Supplementary Note: Sequence changes in a two-helix minibinder against oligoribonuclease

The most distinctive residue at this site is an arginine on a surface loop of the target, flanked by a proline and a threonine. It offers a positive charge beside a nonpolar patch, while the neighbouring helix presents a row of glutamates. The target is oligoribonuclease, an enzyme that degrades very short RNA fragments. No binding was measured: the structures and the effects described here are all output from a structure prediction model.

Target sequence: MSGARMVWIDMEMSGLDPERERILEIAAIVTDGDLEVVAEGPEIVVHQPESVLEAMDDWNKTHHGASGLIERVRASTVSEEEAEARILEFLAAHVAPRTAPLAGNSVHQDRRFLARYMPQLEAFLHYRIVDVSTVKELCGRWYPDAYRGRPNKKNVHRALDDIRESIEELRYYRSAIFR

Starting binder sequence: GRFSSDDRREERSLEALAWRIAERLRRLRRRGSPKSRKIARRLARILAYVRYELRELRRRRNQ

Predicted starting complex, target first:
């Protein structure tokens, strides 16, 4: 039971609406049920046409411009389809299909984009999620002292680093509020 | 979750996954470009794995 692996995903998107916006970056890590890293997967910048980049709102243009992601998207030769296949190849080396939940922060949003643009990857994952943002929300409501003691996020703009921070955050909650 | 109805749902989910991958493979092979062929080779291995897991699920259910 507790040995079941989890698939951690972090994505950057051109906006919040999967009907209109697209995937810009995706990374994955597999952990075991005790949050120990089994393998770190690829970090892939996805190419998108100028029309997608120009349609972003001002917040996304500023944020992704400041991080350098826009220029990496322009330079990338990797499609959403190719990125999906590469992530799937990584996952299949470490988990069986339909066994690992999707983990991350606010990961239901990531799943909406996966369902539309990477449907094979979405279907490879178990339907359950491990959402660190939910645990954070409950911690703030029920354990305010622990909430105030949570690790500070570094200002790191690499998708794999963001996943590592999410894993460390969940490890903190496990020790601080789960008995 | 504890009953054969969960196994039937998982079976249908694996069947759907296999069908999705197979359909994507057909389209990639029709395209035929070097990039499409590379993607297709990756997905073909995934499809074989999904089909293996589906066969194993069916074997366990029938015991």
């Amino acid at each position: 039971m507790s040995g079941a692996r989890m698939v951690w995903i972090d994505m950057e998107m051109s906006g919040l609406d999967p009907e209109r916006e697209r995937i810009l970056e995706i990374a994955a890590i597999v952990t075991d049920g005790d949050l120990e890293v089994v393998a770190e997967g690829p970090e892939i910048v996805v190419h998108q046409p100028e029309s997608v980049l120009e349609a972003m709102d001002d917040w996304n243009k500023t944020h992704h411009g400041a991080s350098g992601l826009i220029e990496r998207v322009r330079a990338s030769t990797v499609s959403e389809e190719e990125a999906e296949a590469r992530i799937l190849e990584f996952l299949a080396a470490h988990v069986a299909p339909r066994t690992a939940p999707l983990a991350g922060n606010s990961v239901h949003q990531d799943r909406r984009f996966l369902a539309r643009y990477m449907p094979q990857l979405e279907a490879f994952l178990h339907y359950r999620i491990v959402d660190v943002s939910t645990v954070k929300e409950l911690c703030g409501r029920w354990y305010p002292d622990a909430y105030r003691g949570r690790p500070n996020k570094k200002n790191v703009h690499r998708a794999l680093d963001d996943i590592r921070e999410s894993i460390e955050e969940l490890r903190y909650y496990r020790s601080a509020i789960f008995r | 979750g504890r009953f054969s109805s969960d196994d039937r749902r998982e079976e249908r989910s694996l069947e759907a996954l296999a069908w999705r991958i197979a359909e994507r493979l057909r389209r990639l092979r029709r395209r035929g470009s070097p990039k499409s062929r590379k993607i297709a080779r990756r997905l073909a291995r995934i499809l074989a794995y999904v089909r293996y897991e589906l066969r194993e699920l069916r074997r366990r259910r029938n015991q």

The arginine is the target's R98, between P97 and T99. In the starting model, helix 1 of the binder places S13 and L14 against this loop, L17 against the target's Q120, A123 and F124, and R24 and R31 near its acidic E81. Helix 2 runs I39, R42, L43, R45 and I46 along the target helix that carries E81, E82, A85, L88 and E89, then sets Y49, V50 and E53 against P97. Each design below is compared with the reference, meaning the best design so far.

Design 1 carries S13N + L17F + I39R. According to the structural model, S13N + L17F + I39R strongly decreases binding to the target. In the reference, S13 hydrogen-bonds to the target's R98, L17 packs on Q120, A123 and F124, and I39 lies over E81 and E82. The model gives no reliable placement for the new side chains, so their contacts cannot be read and the loss cannot be assigned to any one mutation. The reference is unchanged.

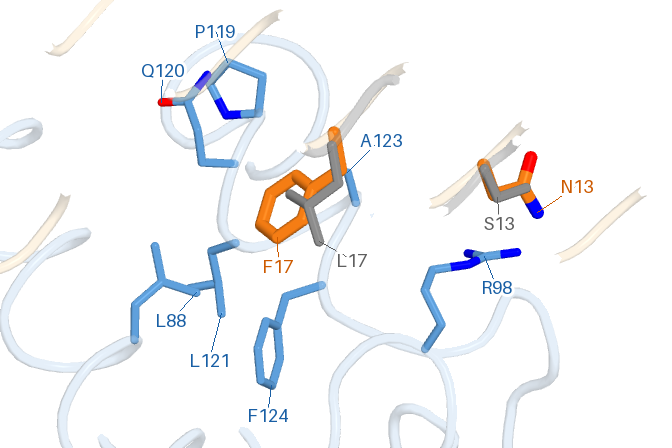
S13N and L17F, with the variant laid onto the earlier design's pose, near target residues R98, Q120, A123 and F124; the old side chains are gray, the new ones orange and the target's residues blue. These views use one predicted model apiece and draw its polar contacts as dashes; some don't hold up in repeat predictions, and the text doesn't count them.

Design 2 carries L14Q + Y49H. According to the prediction, L14Q + Y49H makes the binder much worse at holding the target. L14 packs on P97 and R98 in the reference; Q14 keeps only R98. Y49, on helix 2, covers A92, A96 and P97; H49 keeps A92, adding a hydrogen bond to its backbone, but leaves the other two. Nearby, I46 shifts from F124 toward E89. Both mutations give up contact with P97, and a likely reason for the loss is that these more polar side chains suit a nonpolar proline poorly. The reference stays as it was.

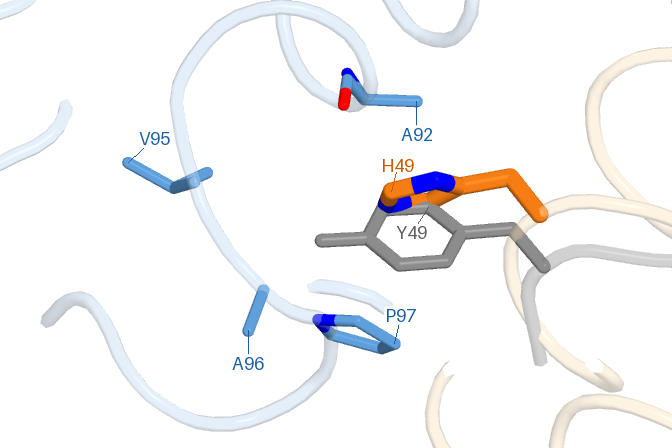
Y49H beside target residues A92, V95, A96 and P97.

Design 3 carries R20M alone. According to the prediction, the R20M variant binds the target better than the reference. R20 sits on helix 1 and only grazes the target's P119, Q120 and A123, whereas M20 packs against all of them. The probable reason is that an uncharged, flexible, nonpolar side chain fits this largely nonpolar surface better than arginine does. Because nothing else changes, the predicted gain belongs to this mutation. R20M is carried forward into the reference.

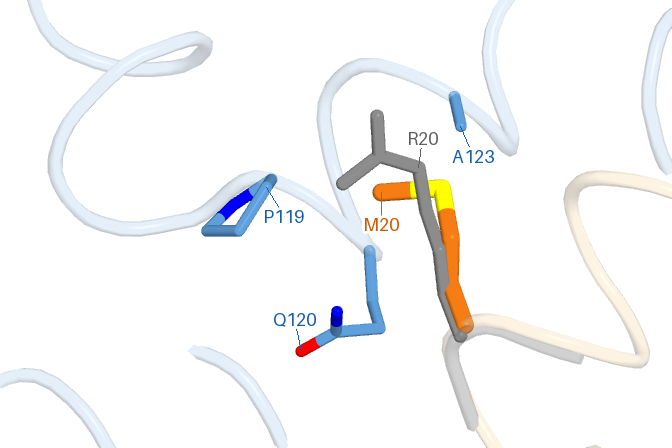
R20M beside target residues P119, Q120 and A123.

Design 4 carries S13W + L28Y. Predicted binding by the S13W + L28Y variant trails that of the reference by a wide margin. W13 loses the hydrogen bond to R98 but packs on R98 and A123. Y28, further along helix 1, gains packing and a hydrogen bond with E81, which L28 hardly meets. Several salt bridges also appear: E10 with R98, R27 with E81 and K35 with E82. Against these, M20 leaves A123, R24 loses its hydrogen bond to Q120, and R31 loses its salt bridge with E81. The bulky tryptophan may crowd M20 away from A123, but the contacts do not fully explain so large a loss. The reference is kept.

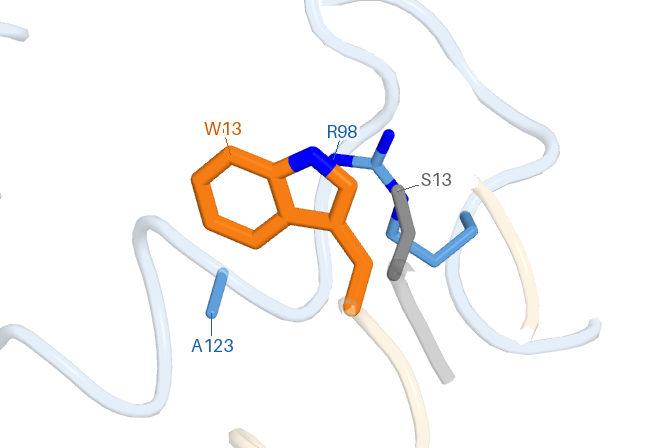
S13W beside target residues R98 and A123.

Design 5 carries L17Y + R24Q + R31Q. With L17Y + R24Q + R31Q, the binder is predicted to bind the target less readily. Y17 gains packing on P97 and R98 and a hydrogen bond to the backbone of Q120. R24, which bridges E81 and E84 in the reference, becomes a glutamine that hydrogen-bonds to E81 and still packs on Q120. Q31 has no stable contact, where R31 makes a salt bridge with E81. S13, I21 and L43 also lose packing. The loss probably owes something to glutamine being neutral and unable to form salt bridges with the target's acids, though the share due to L17Y is unknown. The reference does not change.

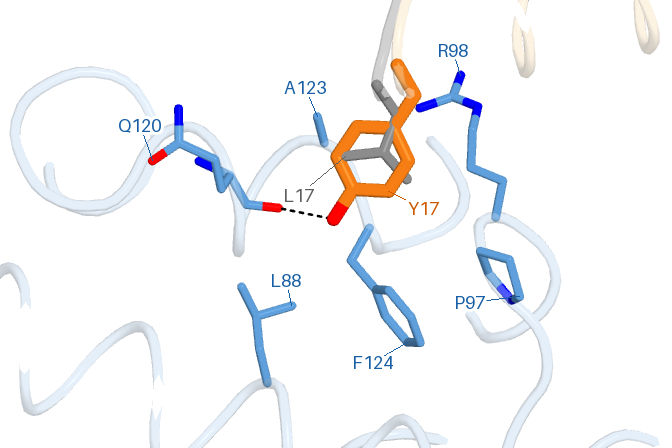
L17Y beside target residues P97, R98, Q120, A123 and F124.

Design 6 carries R42A + Y49E. According to the structural model, R42A + Y49E strongly decreases binding to the target. R42, on helix 2, packs on A85, R86 and E89 and makes a salt bridge with E89, despite lying close to the like-charged R86. A42 touches only E89. E49 barely reaches A92 and P97, where Y49 packs firmly. K35 gains a salt bridge with E82 and I39 gains packing on A85, while L43 loses A85. A reasonable inference is that both replacements surrender packing surface, alanine because it is short and glutamate because its charge suits a nonpolar patch poorly. The two effects cannot be separated. The reference stands.

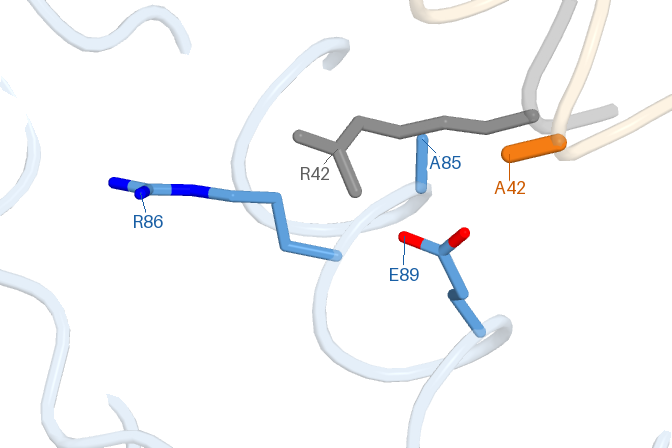
R42A beside target residues A85, R86 and E89.

Design 7 carries F3Y alone. According to the prediction, F3Y makes the binder no better or worse at holding the target. Residue 3 lies in the loop before helix 1, and neither phenylalanine nor tyrosine makes a stable contact there, which fits the absence of any effect. The mutation is not carried forward.

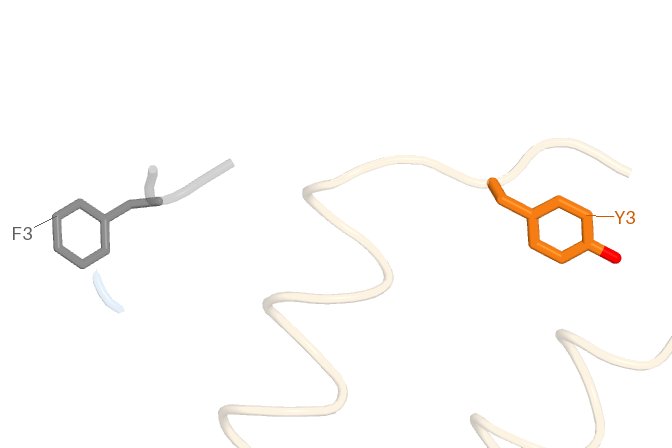
F3Y, with the old binder laid onto the new pose; no target residue is close enough to be drawn.

Design 8 carries R9A + R42Q. According to the prediction, the R9A + R42Q variant binds the target about as well as the reference. R9, near the start of helix 1, only brushes the target's Y127, and A9 makes no stable contact. Q42 keeps packing on A85 and E89 and replaces the salt bridge to E89 with a hydrogen bond. K35 gains a salt bridge with E82. Glutamine is long and polar enough to retain much of arginine's role, which may be why little is lost. Neither mutation is adopted.

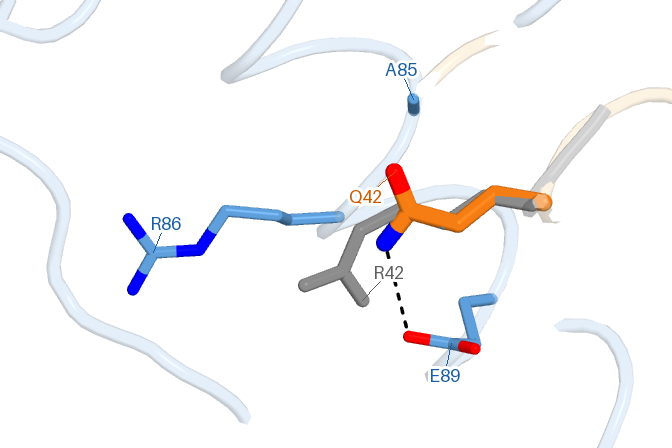
R42Q beside target residues A85, R86 and E89.

Design 9 carries R9E + Y49T. Predicted binding by the R9E + Y49T variant resembles that of the reference. E9 loses the faint touch on Y127. T49 gives up A92 and A96 but still packs on P97. Keeping that proline contact may be what makes the smaller side chain tolerable, although an offsetting effect from R9E cannot be excluded. The reference remains in place.

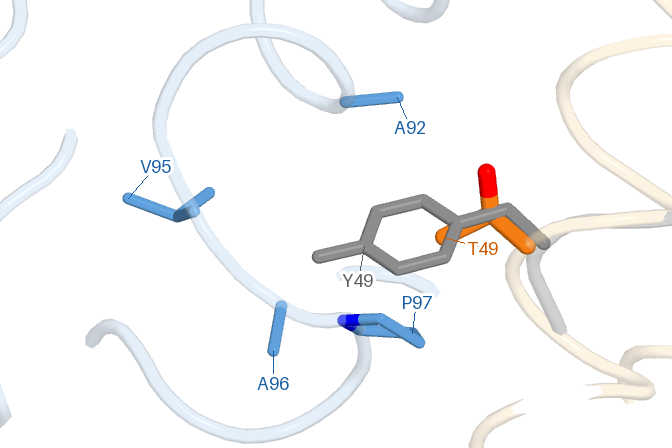
Y49T beside target residues A92, V95, A96 and P97.

Design 10 carries F3A + L43M + V50L. With F3A + L43M + V50L, the binder is predicted to bind the target less readily. A3 remains free of the target. M43 keeps A85 and adds L88; L50 keeps P97 and adds F124; I46 adds E89. The only listed loss is Y49's packing on A96. Since packing mostly grows, the contacts do not explain the decline, and no single mutation can be blamed. The reference is retained.

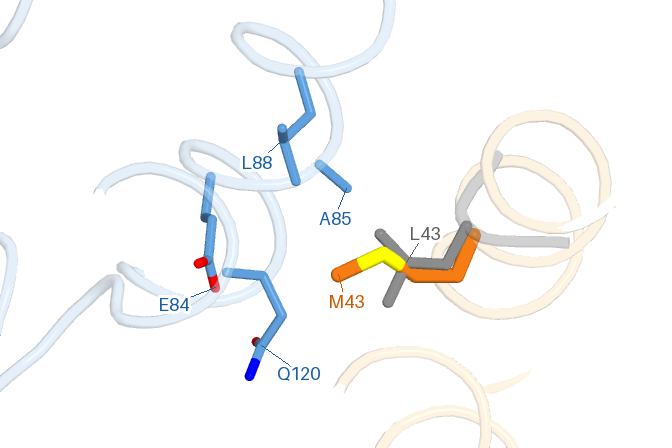
L43M beside target residues E84, A85, L88 and Q120.

Design 11 carries E10Y + R42K. According to the structural model, E10Y + R42K increases binding to the target. E10, on helix 1, has no stable contact in the reference. Y10 hydrogen-bonds to the backbone of P97 and packs on R98 and T99. K42 keeps the packing on A85 and E89 and the salt bridge with E89, but no longer packs on R86. I21 loses its contact with Q120. The likelier source of the gain is Y10, whose aromatic ring and polar hydroxyl add contacts where there were none, but the mutations were not tested apart. Both join R20M in the reference.

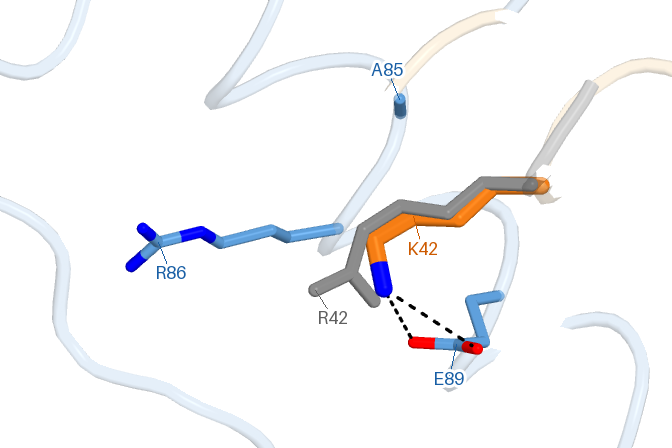
R42K beside target residues A85, R86 and E89.

Design 12 carries L17F + V50I. According to the prediction, L17F + V50I makes the binder worse at holding the target. In the updated reference L17 packs on R98, A123 and F124; F17 also reaches P97 and Q120. I50 stays on P97, as V50 does. M20 and I21 gain Q120, but S13 loses R98, M20 loses P119 and I46 loses F124. The larger phenylalanine may disturb its neighbours more than its own added packing repays. The reference is not altered.

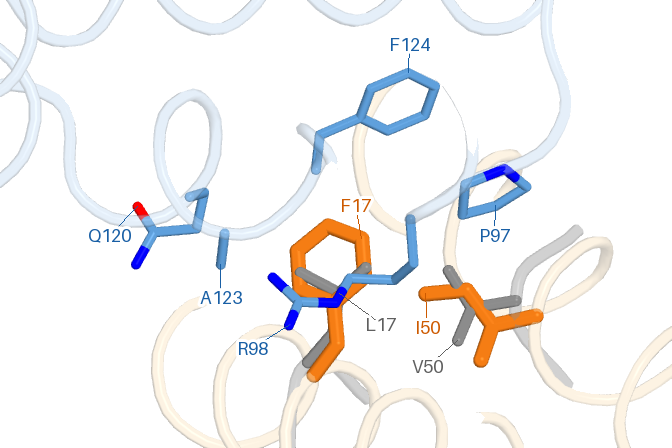
L17F and V50I beside target residues P97, R98, Q120, A123 and F124.

Design 13 carries S13E + R24K + I46V. According to the prediction, the S13E + R24K + I46V variant binds the target better than the reference. E13 packs on R98 and replaces serine's hydrogen bond with a salt bridge. K24 keeps a salt bridge with E81 and packs on E81 and Q120, while giving up E84 and the hydrogen bond to Q120. V46 still packs on L88 and F124. Y49 gains packing on V95 and a hydrogen bond to its backbone, while L14 loses R98. The opposite charges of E13 and R98 offer a plausible reason, though the gain belongs to the set. All of these mutations are carried forward.

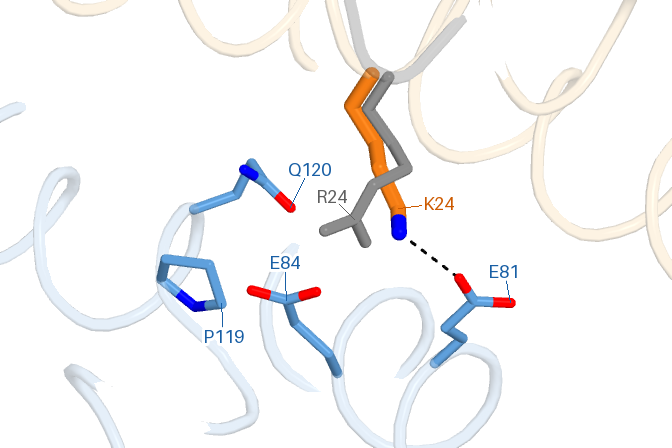
R24K beside target residues E81, E84, P119 and Q120.

Design 14 carries K38E + K42I. Predicted binding by the K38E + K42I variant resembles that of the reference. Residue 38, on helix 2, makes no stable contact as lysine or glutamate. I42 loses the salt bridge with E89 and the packing on R86, yet still packs on A85 and E89. That retained packing may compensate for the missing charge. The reference is unchanged.

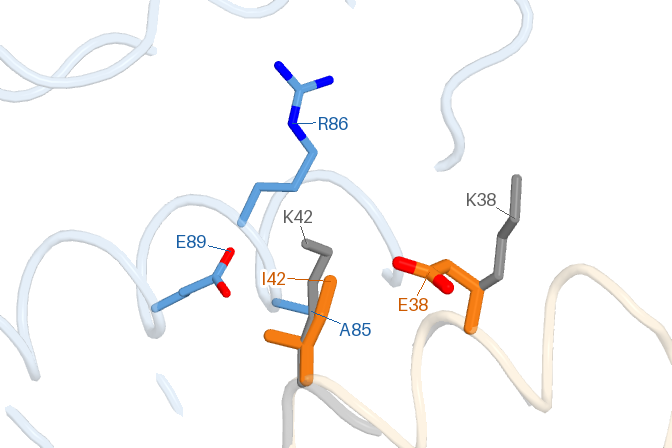
K42I and K38E near target residues A85, R86 and E89.

Design 15 carries R9Y + L17V + V50L. With R9Y + L17V + V50L, the binder is predicted to bind the target less readily. Y9 makes no stable contact. V17 packs on R98 and A123 but loses F124, L50 stays on P97, and Y49 loses V95. Valine is smaller than leucine, which may explain the lost contact with F124, but the decline cannot be pinned to that mutation alone. The reference is kept.

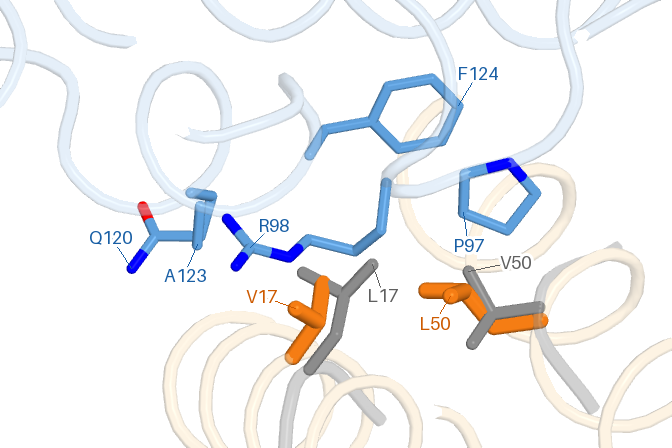
L17V and V50L beside target residues P97, R98, Q120, A123 and F124.

The best design overall is therefore design 13, which combines E10Y, S13E, R20M, R24K, R42K and I46V. Its predicted improvement over the starting binder is large, and its interface is modelled with confidence.

Final binder sequence: GRFSSDDRRYERELEALAWMIAEKLRRLRRRGSPKSRKIARKLARVLAYVRYELRELRRRRNQ

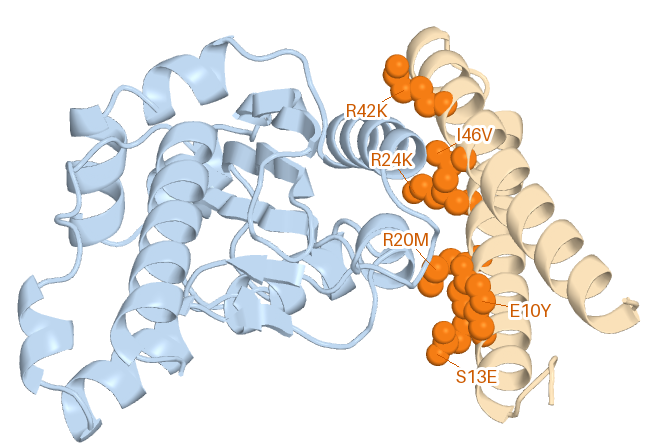
The whole final complex, with the target in pale blue, the binder in pale orange and the side chains that differ from the start as orange spheres.

Taken together, the predictions favor a binder that meets each part of this site with matching chemistry. Around the target's R98 loop, they favor an aromatic side chain with a hydroxyl at position 10 and an acidic one at 13; asparagine and tryptophan at 13 both appear in much weaker designs, though never alone. Against P119, Q120 and A123, a flexible nonpolar side chain at 20 is the best-supported choice, because it was tested by itself. Position 17 is best left as leucine: phenylalanine, tyrosine and valine all occur in weaker designs, always with other changes. Facing E81, a positive charge at 24 and 31 looks preferable to glutamine. At 42, the side chain should be long or bulky enough to pack on A85 and E89; lysine, glutamine and isoleucine are tolerated, while alanine appears in a much weaker design. At 14 and 49, contact with P97 seems worth protecting: threonine at 49 keeps it and is tolerated, whereas the designs with histidine or glutamate there fall well behind. Valine at 50 already packs on P97, and the designs that enlarge it do no better. Positions 3, 9 and 38 have little or no contact with the target and offer little to gain. Finally, added contacts alone are a poor guide, since several weaker designs gain them too.